# Tuning a nanobody against a YolD-like protein

The target is a YolD-like protein from the Bacillaceae. The nanobody's site centres on a helix that mixes acidic and greasy side chains, together with the loop leading into it and a neighbouring surface bearing two lysines.

Target sequence: MVNDRGSIKWTSLMLPEHVELLRGIHESNKKVTKPILDEQEIEHINQQLIHADEQGSTIEVSVYEDGIIQKYSGSVQINKMEKTIKLNRHTFSFENILSVE

Starting nanobody: QVQLVESGGGLVQAGGSLRLSCAASRRLSSFFVVAWFRQAPGKEREFVAKIFWGSGSTTYGDSVKGRFTISRDKGKNTVYLQMDSLKPEDTAVYYCAARDLLDLLFYNTEYAYWGQGTQVTVSS

The two are predicted to dock like this:
């Protein structure tokens, strides 16, 4: 299978090697560098958020906050003016969202 | 808000080269896409090339692939379009446009910021 883009897709950032790194850092409570997403990955996240907001779906997001990646679940409300999403009682900036499931 | 200013247009003979510049009024975040579009009289606006500010990844329209190169200089907050092997068919007003991928109003085809355009004329 040929890798036609030369970069890892956003979902590939959660490959075993990235999961193992994050597990080790979590145990040490060490901060990590914010993952770099490509254009396609960010567009996919945007589509998932818009779709979930329109349908009232429950989703799970991975969010980068202060050097730590954490997961949150809930129904999403988008605030386009502030460029944030609200999941239950939590509010996150679009720029810190790494994945939506 | 972002203001975009194009420069570098002009008159050139077929087979020649030009380099267009697009300067942004403020620092662009890694979530911006900057693109060149062109429009010839009586024709629809055509996608030319785009660059993702974060990674530097590029995409080209079929009519210019292999002849045009888009690039960026983060330090100067500027995008370039190097146009080589120019043809009379490349004659158009060239527009710089930008979109912020974090602006959920950008449903894949909407660019929120546009320059005034710069004329490129390729004579035979």
């Amino acid at each position: 299978m040929v890798n036609d883009r030369g970069s890892i897709k956003w979902t590939s950032l959660m490959l075993p090697e990235h999961v193992e790194l994050l597990r080790g850092i979590h145990e040490s409570n060490k901060k990590v560098t914010k993952p770099i997403l490509d254009e396609q990955e960010i567009e996919h996240i945007n589509q998932q958020l818009i779709h979930a907001d329109e349908q009232g779906s429950t989703i799970e997001v991975s969010v980068y906050e202060d050097g730590i990646i954490q997961k949150y679940s809930g129904s999403v409300q988008i605030n386009k003016m502030e460029k944030t999403i609200k999941l239950n009682r939590h509010t996150f900036s679009f720029e810190n969202i790494l994945s939506v499931e | 808000q972002v203001q975009l200013v194009e420069s570098g247009g002009g008159l050139v003979q077929a087979g020649g080269s030009l380099r267009l510049s697009c300067a942004a009024s403020r620092r662009l975040s890694s979530f911006f896409v900057v693109a060149w579009f062109r429009q010839a009289p009586g024709k629809e606006r055509e996608f030319v090339a785009k660059i993702f500010w974060g990674s530097g990844s590029t995409t080209y329209g079929d009519s210019v692939k292999g002849r045009f190169t888009i690039s960026r200089d983060k330090g100067k907050n500027t995008v370039y379009l190097q146009m080589d092997s120019l043809k009379p068919e490349d004659t158009a007003v060239y527009y710089c446009a930008a979109r912020d991928l974090l602006d959920l109003l950008f449903y894949n085809t909407e660019y929120a910021y546009w320059g005034q355009g710069t004329q490129v004329t390729v004579s035979s």

Numbering runs sequentially along each chain rather than following an antibody scheme. All structures and outcomes here are predictions, with no binding measurements behind them.

In the starting model, the nanobody makes salt bridges from K50 to target E39, from R99 to E39 and E43, and from D100 to K83. Its CDR3 lays L101, L102, L104, L105 and Y107 across the helix and adjacent surface, while F31 and V33 of CDR1 and F52 of CDR2 complete the contact. Each variant is built on, and compared with, the best design so far, called the reference.

## 1. F52L

F52L, in CDR2, ranks higher than the starting design. Leucine rests against target D38 and E39 just as phenylalanine does, although nanobody V33 loses its contact with E39. The contacts don't explain the gain; perhaps a smaller aliphatic group fits beside these acids more comfortably than a ring. This variant becomes the reference.

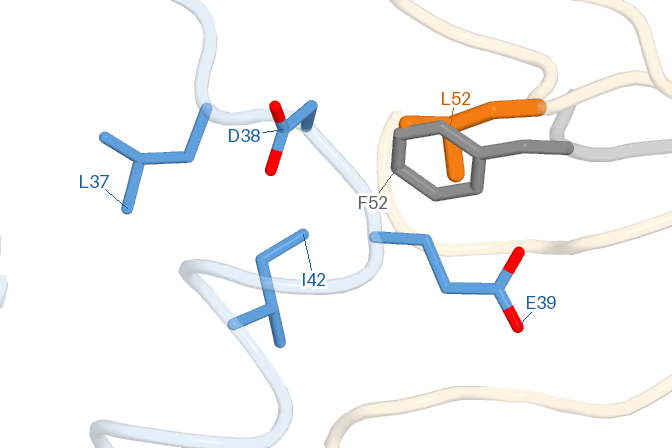
F52L near target L37, D38, E39 and I42, with the old side chain in gray, the new one in orange and target residues in blue. The close-ups each come from a single predicted structure, whose polar contacts are dashed; the text goes by what most predictions agree on, which may be fewer bonds.

## 2. L101R

Substituting L101R in CDR3 gives a large predicted loss. The leucine lies against target E39 and I42, and its backbone hydrogen-bonds to N46. With arginine, the complex cannot be modelled with confidence. Nearby acids might seem to invite a positive charge, but a compact hydrophobic group against I42 probably matters more.

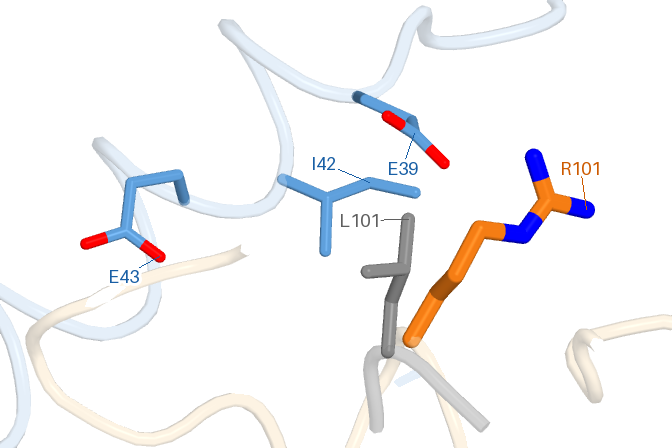
L101R beside target E39, I42 and E43.

## 3. L104Q

L104Q, further along CDR3, ranks far lower. In the reference, this leucine nestles among target N46, K80 and F94, whereas the variant has no dependable placement. Glutamine is similar in size, so the likely cost is putting a polar amide against the F94 ring.

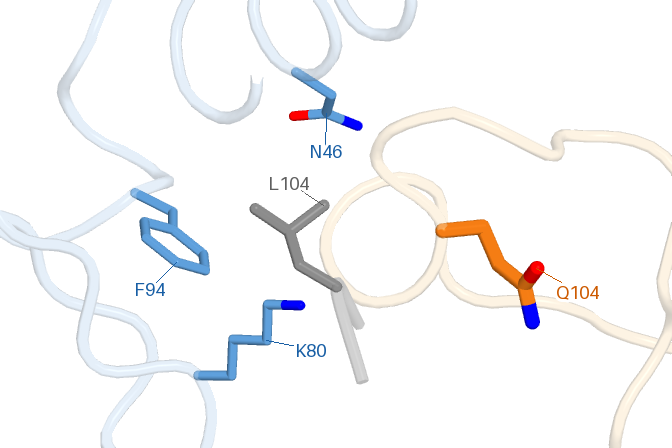
L104Q with target N46, K80 and F94, the variant superposed on the earlier design's pose.

## 4. D103A

The CDR3 substitution D103A brings a large predicted loss. The aspartate only grazes target K83, yet without it the docking becomes uncertain. So little contact hardly accounts for the result. The carboxylate may help shape the loop or complement the lysine's charge from a distance.

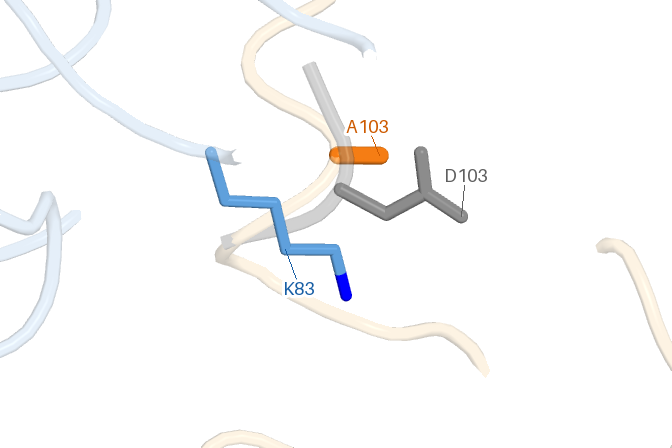
D103A next to target K83.

## 5. K50T

With K50T in CDR2, the variant ranks far below the reference. The lysine forms a salt bridge with target E39, and the threonine version yields no reliable complex. Threonine has neither the reach nor the charge to replace that pairing, which suggests that the bridge helps anchor the nanobody.

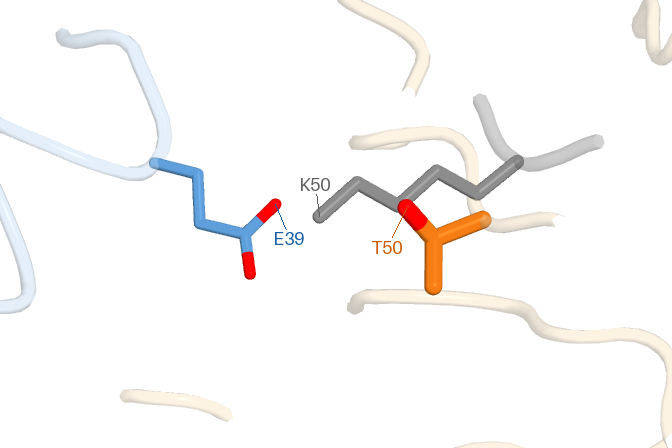
K50T and target E39.

## 6. L101D

L101D in CDR3 is a large predicted loss. The leucine's contacts with target E39 and I42 give way to an unresolved binding mode. Aspartate would bring negative charge to an already acidic helix, but since arginine also fares badly, the simpler inference is that this position needs its hydrophobic surface.

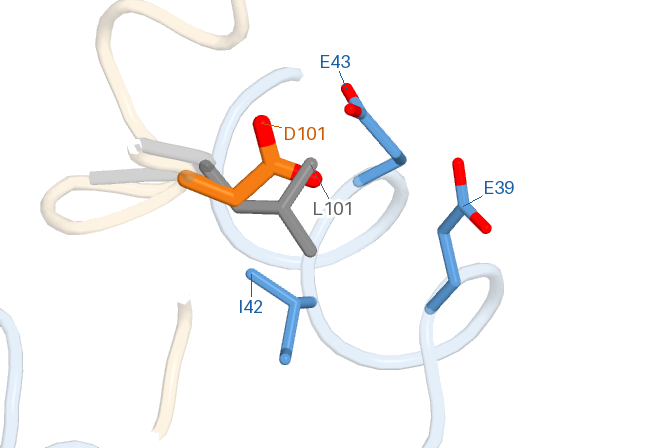
L101D with target E39, I42 and E43, the variant overlaid on the earlier design's pose.

## 7. L52I

Swapping in isoleucine, L52I in CDR2, ranks far lower. Leucine sits against target D38 and E39, while its isomer leaves the complex poorly defined. Hydrophobicity alone is evidently not enough. Leucine and phenylalanine both branch further from the backbone, so isoleucine's β-branch may crowd the site or disturb the loop.

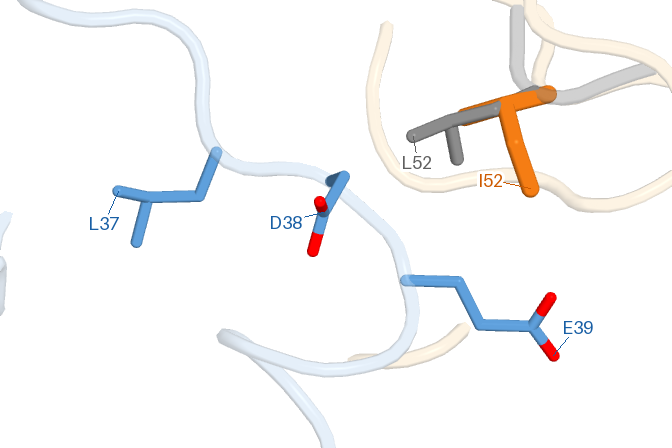
L52I beside target L37, D38 and E39.

## 8. L105R

L105R in CDR3 produces a large predicted gain. Leucine contacts only target K80; arginine keeps that contact and extends to M81. No salt bridge appears, and the partner lysine carries the same charge, so the contacts explain the size of the gain only in part. Arginine's long stem may cover more surface while its tip stays solvated. R105 joins L52 in the reference.

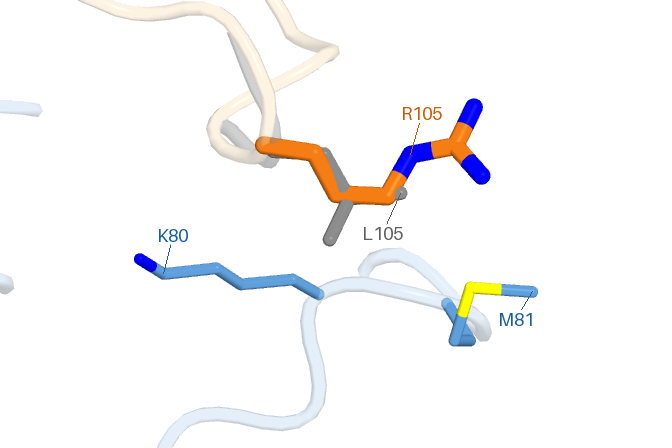
L105R alongside target K80 and M81.

## 9. Y107V

The CDR3 variant Y107V ranks level with the reference. Tyrosine hydrogen-bonds to target Q47 and leans on Q47 and I50, whereas valine just brushes I50. Those contacts look useful but appear dispensable. With nothing gained, the reference keeps its tyrosine.

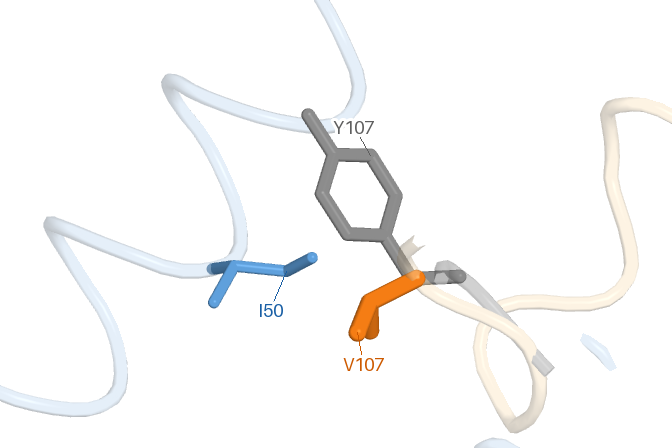
Y107V near target I50, with the old binder superposed on the new pose.

## 10. S55L

S55L, in CDR2, makes no real difference to the ranking. Serine scarcely reaches target I36. Leucine settles against I36 and D38, and nanobody V33 regains contact with E39. There is room for a larger side chain by this target loop, but the extra packing brings no predicted benefit and is not kept.

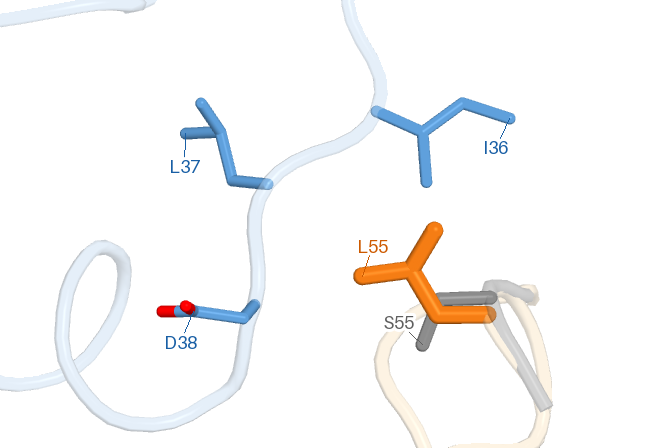
S55L by target I36, L37 and D38.

## 11. S30D

Placing an acid in CDR1 with S30D leaves the ranking essentially unchanged. Neither serine nor aspartate makes a persistent contact with the target, so the position probably faces solvent and accommodates the charge easily. The reference retains serine.

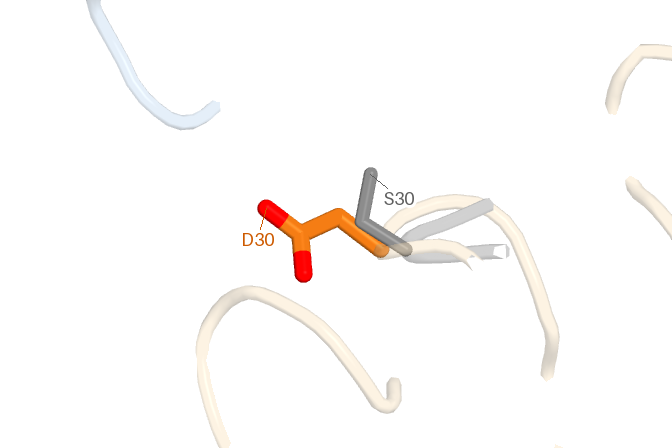
S30D, with no target residue close enough to be drawn.

## 12. V33T, R99L and D100R

Combining V33T in CDR1 with R99L and D100R in CDR3 gives a large predicted loss. In the reference, V33 is marginally in contact with target E39, R99 bridges to E39 and E43, and D100 pairs with K83. The variant has no trustworthy docking. Removing these salt bridges and setting an arginine opposite K83 is a plausible cause, though the three substitutions cannot be separated.

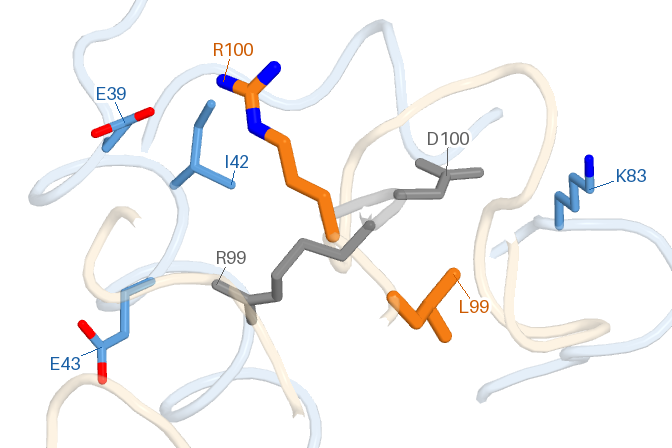
R99L and D100R with target E39, I42, E43 and K83.

## 13. F31H

F31H in CDR1 ranks lower. Histidine touches the same target residues as phenylalanine, I42 and E95, so the difference presumably lies in the quality of the contact. A smaller, more polar ring is likely a poorer partner for I42, and having E95 nearby does not appear to compensate.

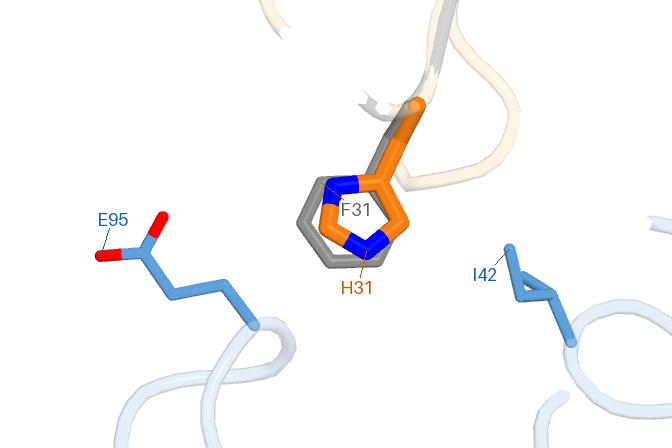
F31H with target I42 and E95.

## 14. S55M

For S55M in CDR2, the prediction is neither gain nor loss. Methionine stretches along target I36, L37 and D38, where serine only skims I36. As with leucine, more hydrophobic contact on this loop seems to count for little, and the substitution is set aside.

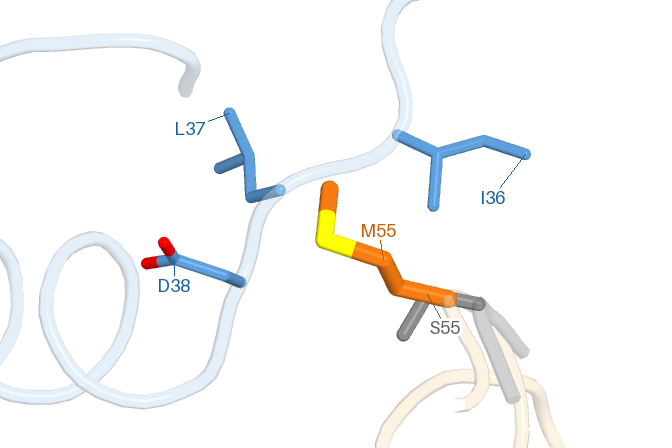
S55M along target I36, L37 and D38.

## 15. F31I, V33E and L52N

The variant carrying F31I and V33E in CDR1 and L52N in CDR2 ranks far lower. Its position on the target is uncertain. It gives up the ring that meets target I42 and E95, puts an acid near E39, and replaces the leucine beside D38 and E39 with a polar residue. Any of these could contribute.

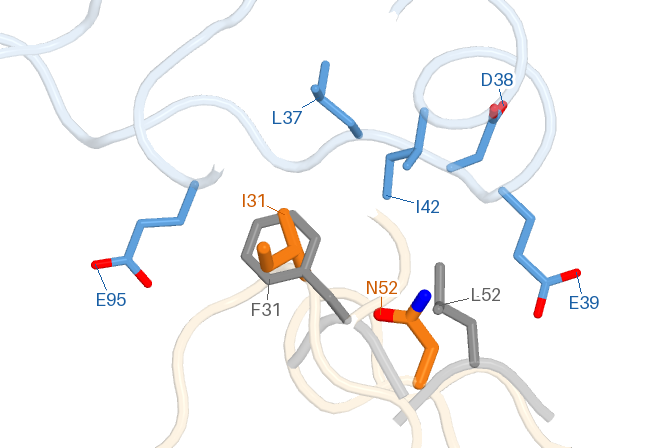
F31I and L52N among target L37, D38, E39, I42 and E95.

## 16. L102K

A large predicted loss follows L102K in CDR3. The leucine fits against target F94 and E95, and no convincing complex emerges with lysine. Although lysine could in principle pair with E95, it would probably have to hold its charge in largely hydrophobic surroundings, close to target K83.

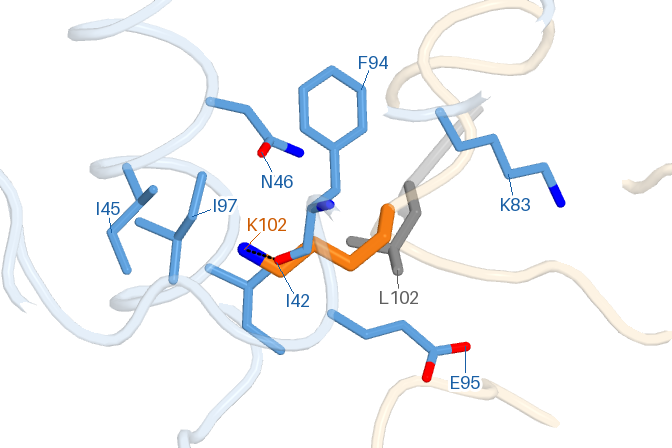
L102K amid target I42, I45, N46, K83, F94, E95 and I97.

## 17. S30D, S55R and Y107D

Together, S30D in CDR1, S55R in CDR2 and Y107D in CDR3 rank higher. Where serine hardly meets the target, R55 lies against L15, I36 and D38, forms a salt bridge with E17, and hydrogen-bonds to H18 and the I36 backbone. Nanobody S57 gains a hydrogen bond to target D38. Meanwhile D30 lightly touches I36, and D107 gives up the tyrosine's contacts with Q47 and I50.

The arginine's polar network is an attractive explanation, since hydrophobic residues at 55 and S30D alone are neutral. No variant isolates S55R or Y107D, however, so the predicted gain belongs to the combination. All three enter the reference.

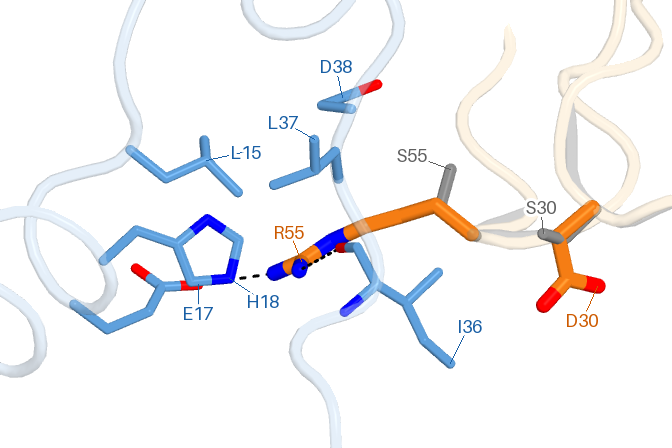
S55R and S30D with target L15, E17, H18, I36, L37 and D38, the old binder overlaid on the new pose.

## 18. L52R, L101M and D103E

L52R in CDR2, with L101M and D103E in CDR3, ranks far lower. The reference places L52 against target D38 and E39, L101 against E39 and I42, and D103 just within reach of K83; the variant cannot be placed reliably. Two of these substitutions are conservative, but all three positions have already proved sensitive, so none can be singled out.

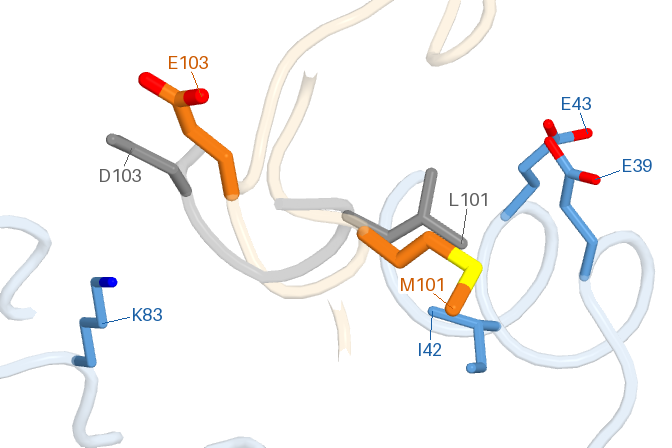
L101M and D103E near target E39, I42, E43 and K83.

## What the predictions favor

The best design overall is variant 17, which carries S30D, F52L, S55R, L105R and Y107D. It ranks far above the start, and its interface is modelled with confidence.

Final nanobody: QVQLVESGGGLVQAGGSLRLSCAASRRLSDFFVVAWFRQAPGKEREFVAKILWGRGSTTYGDSVKGRFTISRDKGKNTVYLQMDSLKPEDTAVYYCAARDLLDLRFDNTEYAYWGQGTQVTVSS

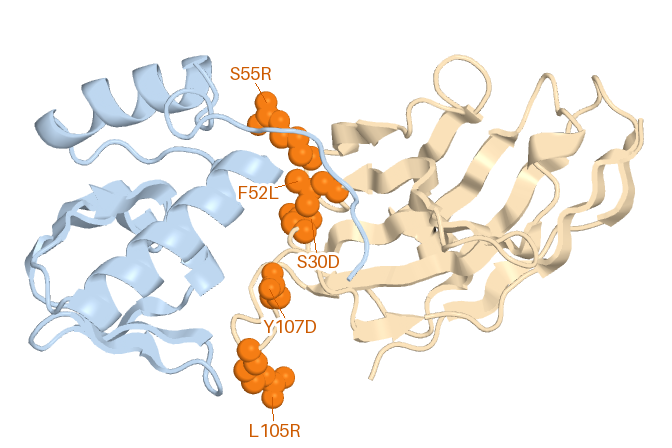
The final complex, with the target in pale blue, the nanobody in pale orange and side chains that differ from the start as orange spheres.

This model also engages the target's N-terminus. Nanobody K50 and R99 form salt bridges with D4, though both sit near the like-charged R5, and F37, F47, N108, T109 and Y111 add contacts. No variant establishes how much this segment contributes.

At the centre of the site, the predictions favor hydrophobic nanobody side chains against target I42 and F94: phenylalanine at 31 and leucines at 101, 102 and 104. Position 52, beside target D38 and E39, is particular about shape and does best with leucine.

Around that core, they favor keeping the charges: K50 and R99 facing target E39, R99 also reaching E43, and D100 and D103 near K83. K50 and D103 are supported by single substitutions, R99 and D100 only by a combined one.

At the rim, arginine at 105, along target K80, gives the clearest predicted gain. Arginine at 55, reaching target E17 and H18, is favored as part of a combination. Positions 30 and 107 appear tolerant.

The changes to avoid are charged or polar replacements in the hydrophobic core, even beside a target acid, isoleucine at 52, and removal of the charges at 50 or 103. Extra hydrophobic bulk at 55 adds contacts without improving predicted binding.